A tryptophan on a β-strand lies at the heart of this site, on the ubiquitin-like domain of putative small ubiquitin-related modifier 4 from Arabidopsis thaliana. The binder is a nanobody, numbered sequentially rather than by an antibody scheme. All structures and binding outcomes here are computed predictions, not assay measurements.

Target sequence: THVTLKVKGQDEEDFRVFWVRRNAKLLKMMELYTKMRGIEWNTFRFLFDGSRIREYHTPDELERKDGDEIDAMLCQQSG

Starting nanobody: AVQLQASGGGFVQPGGSLRLSCAASGFTFSNYAMGWFRQAPGKEREFVSAISSSGGSTYYADSVKGRFTISRDNSKNTVYLQMNSLRAEDTATYYCARIEGIDDDDVVVFSPNGVWGQGTQVTVSS

This is the structural model for those sequences.
Amino acid sequence: THVTLKVKGQDEEDFRVFWVRRNAKLLKMMELYTKMRGIEWNTFRFLFDGSRIREYHTPDELERKDGDEIDAMLCQQSG
Amino acid sequence: AVQLQASGGGFVQPGGSLRLSCAASGFTFSNYAMGWFRQAPGKEREFVSAISSSGGSTYYADSVKGRFTISRDNSKNTVYLQMNSLRAEDTATYYCARIEGIDDDDVVVFSPNGVWGQGTQVTVSS
């Protein structure tokens, strides 16, 4: 009833692996990742295959499988 | 130096039991959640169990729930895995690791390049 998701920030060399419930919203994963990165002002955007995933989605709704990779991208200031 | 030393593996018949231990040094053990993982030949390392820093919350993969029990003794800087009702599919190298993050909503975070112990072999065969 759980899936492992690999989350990698573009400013990191290695990914972090999240073991999460398949039917739970990804909000907790995103909050924990952000907290672990120590960034309050810049909110991460999370992408699977270039498509943004949202905090209210669940792994089941997005049909995630063990080992799926998620990119974490910092929101950048527009010039 | 931060180190984790896993021990207690061995050969056992199906239905048997083993108790794994993982001794920690070089960091404040009571501040960290700890976990057990396993890797069978030709497979990726998989999550087995985790325990919060205080020991108040425990987490188990579905494949081991009801058969394995994780515990810790912060006075001895040691985490344990009691494995009962062992099956052939439990055969693997078992690793302990320091957990980077844990949440009451059943979220466990770890890193391949984090703090890992050397493996201990568990073989379940008749």

That tryptophan, target W19, initially touches the nanobody's F47 and V108. In the CDR3 loop, V108 and F110 pair backbone to backbone with target W19 and V17, while E100 and D106 form salt bridges with target R16 and R21. Each variant makes replacements in the incumbent, the best nanobody so far.

True or false: Y59H is predicted to outperform the starting design.

Result: True, and it becomes the incumbent. Tyrosine and histidine at this CDR2 position both only graze target W19, and the nanobody's K65 now approaches the like-charged target R21. These contacts do not explain the gain.

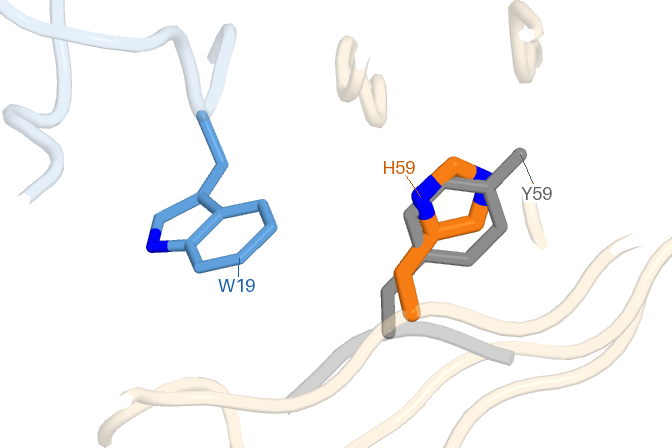
Y59H beside target W19, with the old side chain gray, the new one orange and target residues blue. The close-ups each come from a single predicted structure, whose polar contacts are dashed; the description keeps to bonds found in a majority of the models.

Briefly: P112S and predicted binding?

Result: Severely impaired. The CDR3 proline rests against target F15 and V17, whereas serine yields no reliable model of the complex. Serine may offer too little surface to cover this patch.

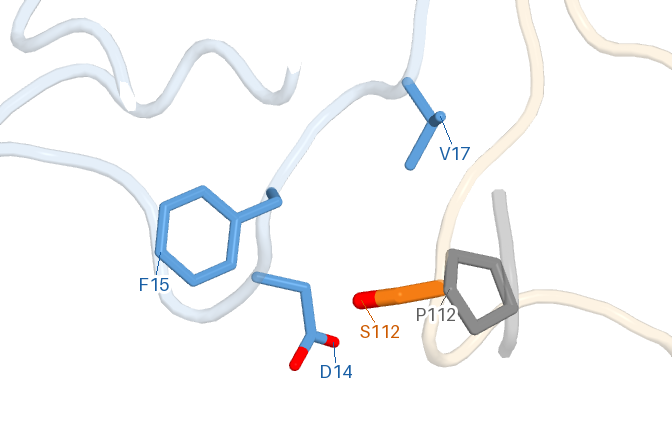
P112S with target D14, F15 and V17.

Is the F110W variant predicted to be a poorer binder than the incumbent?

Result: No, a better one, and the replacement is kept. Tryptophan preserves phenylalanine's packing and backbone hydrogen bond with target V17, and also reaches target T4 and W19. The nanobody's H59 settles against that W19 too. The larger ring probably covers more of the strand surface.

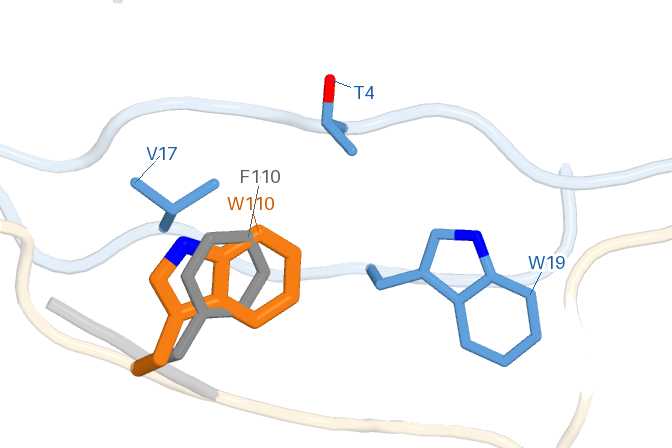
F110W with target T4, V17 and W19.

Should I expect P112H to leave binding intact, or change it?

Result: Expect it roughly intact, so proline stays. Histidine gives up target V17 but still lies against target F15, adding a backbone hydrogen bond there. Proline's rigidity is apparently not essential.

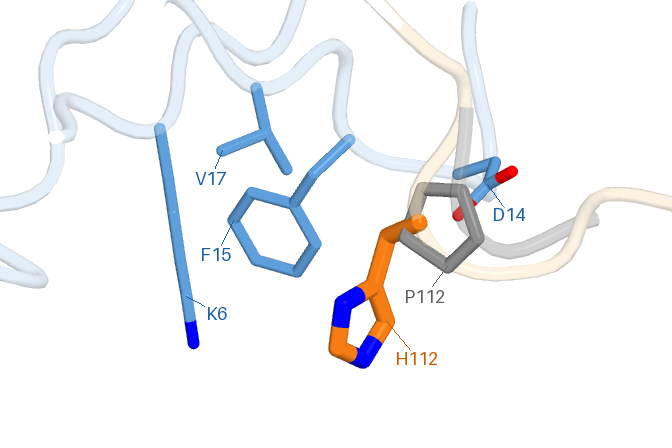
P112H with target K6, D14, F15 and V17.

Would D106Y with V109L be predicted to mature affinity?

Result: No, modelled affinity erodes. Tyrosine trades aspartate's salt bridge with target R21 for a backbone hydrogen bond, and leaves target H2 for A24. Leucine keeps target F18 and L32 but touches R16 instead of M36. Either replacement could be responsible.

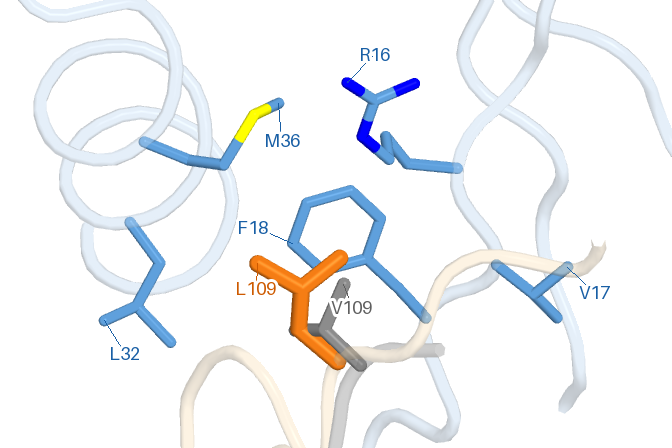
V109L with target R16, F18, L32 and M36.

Would W110V help or hurt the modelled interaction?

Result: Hurt, badly. Tryptophan spans target T4, V17 and W19, while the valine variant cannot be placed with confidence. A short, branched side chain probably cannot cover so broad a surface.

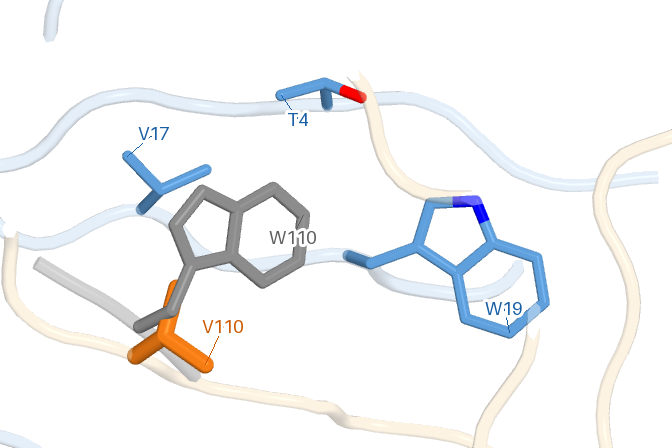
W110V with target T4, V17 and W19.

True or false: D106M is predicted to bind better than the incumbent.

Result: False, it underperforms. Aspartate sits against target H2 and pairs with the charge of R21, whereas methionine merely brushes target W19 and V20. A greasy side chain seems ill suited to this polar spot.

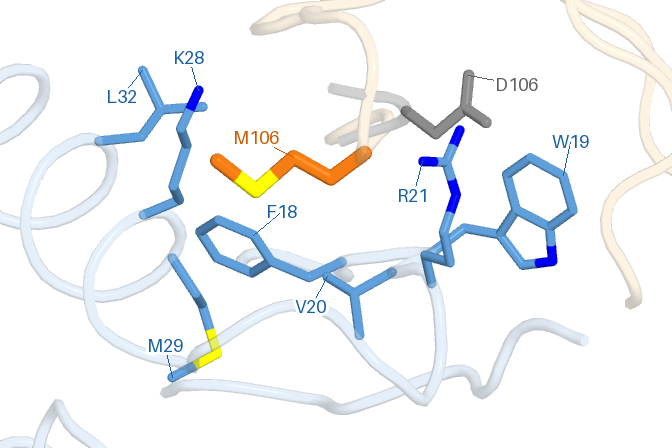
D106M with target W19, V20, R21 and their neighbours.

Briefly: W110F plus N113A, and computed binding?

Result: Impaired. Phenylalanine holds target V17 but loses T4 and W19, and alanine touches target D14 without asparagine's hydrogen bond. The earlier gain from F110W suggests the smaller ring contributes, but the cost of N113A is not isolated.

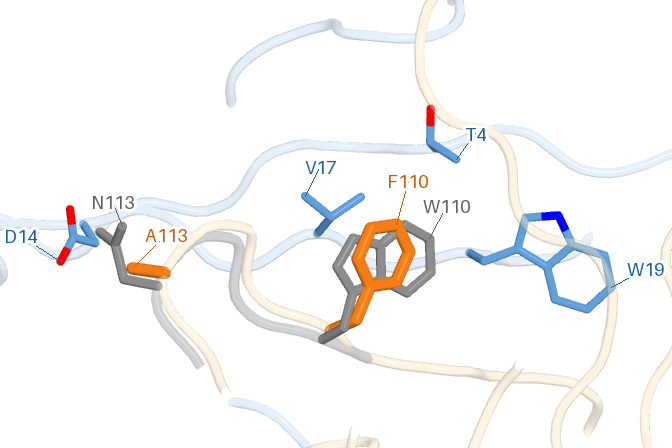
W110F and N113A with target T4, D14, V17 and W19.

Is D106L expected to make a poorer binder than the incumbent?

Result: Yes, a poorer one. Leucine touches target R21 and pairs with its backbone, but the salt bridge and the contact with target H2 disappear. As with methionine, lost polarity is a plausible cause.

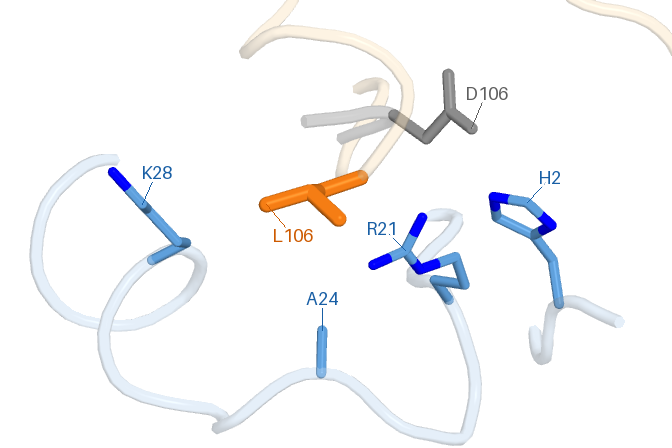
D106L with target H2, R21, A24 and K28.

Should I expect V109P to preserve binding, or change it?

Result: Expect a large change for the worse. Proline retains target F18 and L32 but loses M36, and the nanobody's E100 loses its salt bridge with target R16. Sitting between two residues that pair with the target's strand, proline may strain the backbone.

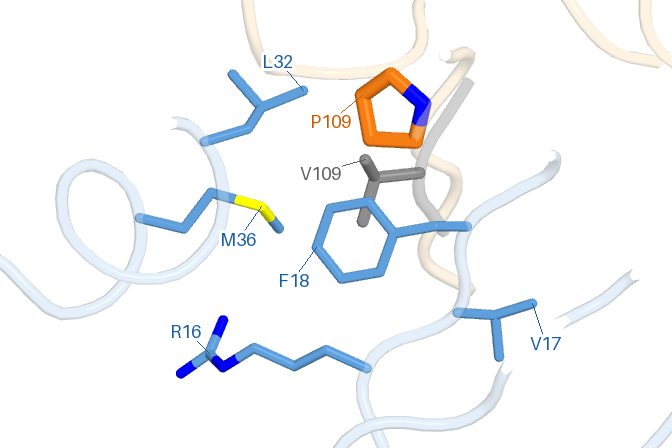
V109P with target R16, F18, L32 and M36.

Would D106N count as an affinity-maturing replacement?

Result: No, predicted affinity stays about flat, and aspartate remains. Asparagine still nestles against target H2 and R21 without the salt bridge, suggesting that size and polarity matter more here than charge.

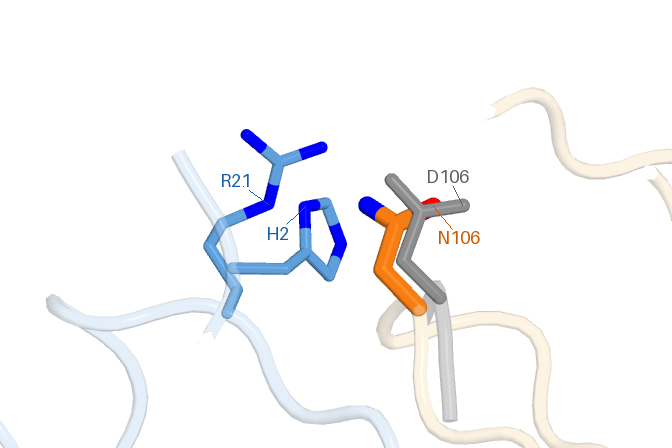
D106N with target H2 and R21.

Would D105Y help or hurt the predicted interaction?

Result: Neither, really, so the incumbent stands. Aspartate's salt bridge with target K28 goes, and tyrosine only skims target R21. That particular bridge appears dispensable.

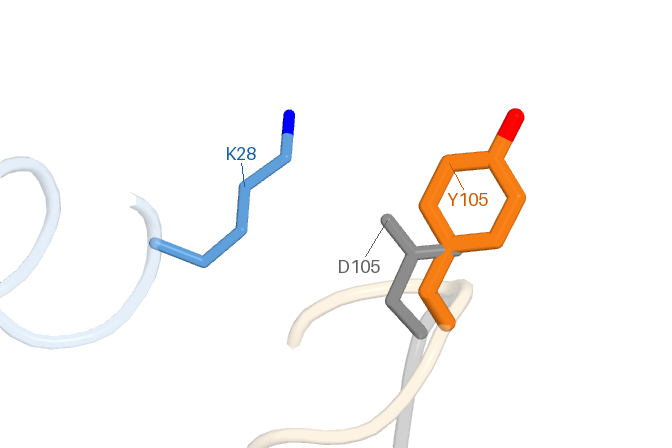
D105Y with target K28.

True or false: G101Y with P112E is predicted to outperform the incumbent.

Result: True, and both replacements carry forward. Tyrosine leans on L32 of the target's helix, which glycine hardly reaches. Glutamate loses proline's contact with target V17 but keeps F15, bonds to its backbone and forms a salt bridge with target K6, despite lying near the like-charged target D14. Either replacement, or both, could supply the gain.

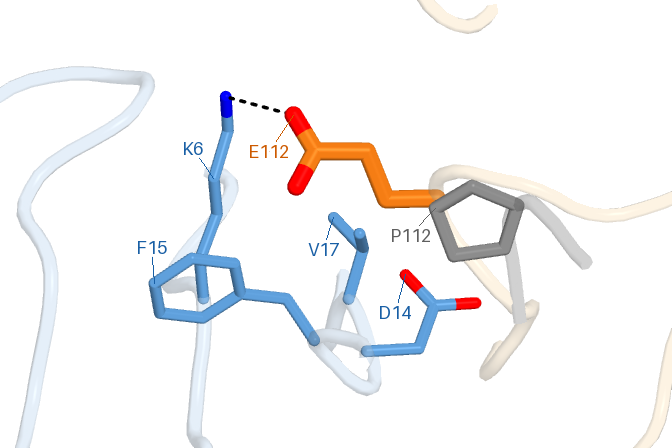
P112E with target K6, D14, F15 and V17.

Briefly: D106S and modelled binding?

Result: Little effect, and it is not adopted. Serine stays against target H2 and R21, losing the hydrogen bond to the first and exchanging the salt bridge with the second for a hydrogen bond. Again, a small polar residue seems sufficient.

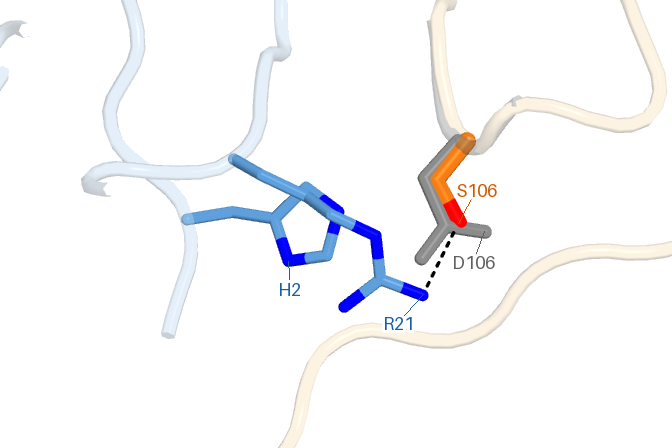
D106S with target H2 and R21.

Is the variant with Y101I and W110F predicted to bind more poorly than the incumbent?

Result: Yes, far more poorly. Isoleucine keeps target L32 and adds M36, but phenylalanine gives up target T4 and W19. The smaller ring is again a likely contributor, though its share cannot be separated from that of Y101I.

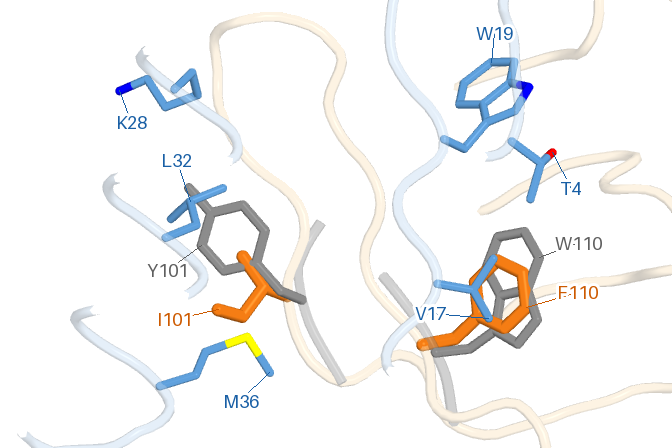
Y101I and W110F with target T4, V17, W19, L32 and M36.

Should I expect V109P with E112S to leave binding intact, or alter it?

Result: Expect it to be much worse. In the incumbent, valine touches target F18 and M36, and glutamate engages target K6 and F15. The variant gives no trustworthy arrangement to compare, but proline at 109 and serine at 112 each fare badly alone in earlier backgrounds.

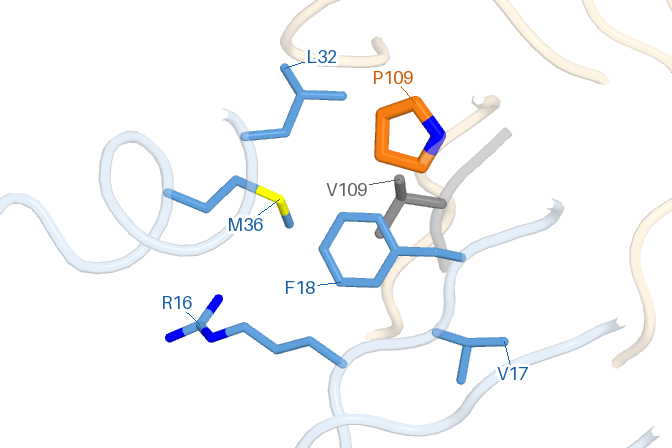
V109P with target R16, V17, F18, L32 and M36.

Would D103E with N113H be considered affinity-maturing?

Result: No, predicted affinity falls. Glutamate keeps aspartate's salt bridge with target K28, and histidine keeps asparagine's hydrogen bonds with target D14. The nanobody's D106 loses its hydrogen bond to target H2, but the contacts do not clearly explain the decline.

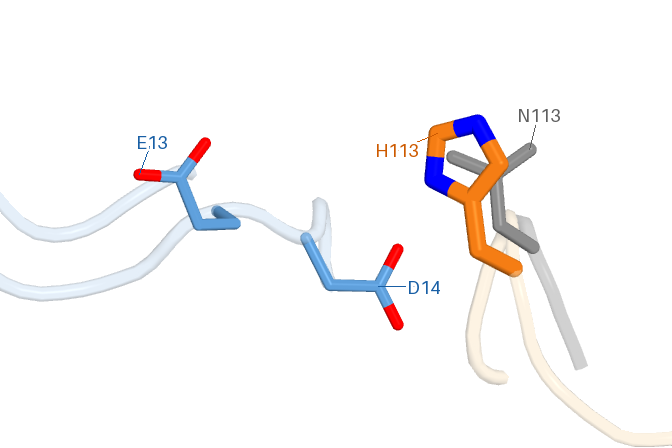
N113H with target E13 and D14.

The best design overall carries Y59H, G101Y, F110W and P112E, and is predicted to bind far better than the start, with a confidently modelled interface.

Final nanobody: AVQLQASGGGFVQPGGSLRLSCAASGFTFSNYAMGWFRQAPGKEREFVSAISSSGGSTHYADSVKGRFTISRDNSKNTVYLQMNSLRAEDTATYYCARIEYIDDDDVVVWSENGVWGQGTQVTVSS

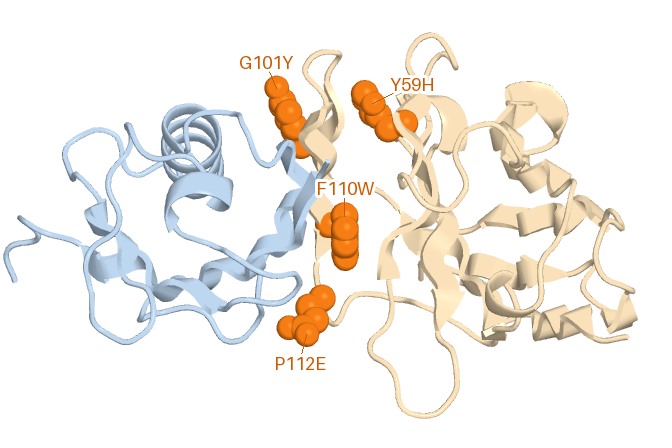
The final complex, with the target pale blue, the nanobody pale orange and side chains that differ from the start as orange spheres.

What does this target want from a binder?

The predictions favor a CDR3 that pairs with the target's strand through positions 108 and 110. Tryptophan is the best residue tried at 110, covering target T4, V17 and W19, while valine at 109 meets target F18 and M36. Histidine is preferred to tyrosine at 59, beside target W19. Position 106 suits a small polar residue, such as aspartate, asparagine or serine, facing target H2 and R21. Position 112 appears to need a side chain that rests on target F15, and glutamate there is favored together with tyrosine at 101, the pair reaching target K6 and L32.

The predictions argue against shrinking 110, proline at 109, serine at 112 and bulky hydrophobic residues at 106. Both variants that change N113 also fare worse, though neither tests it alone.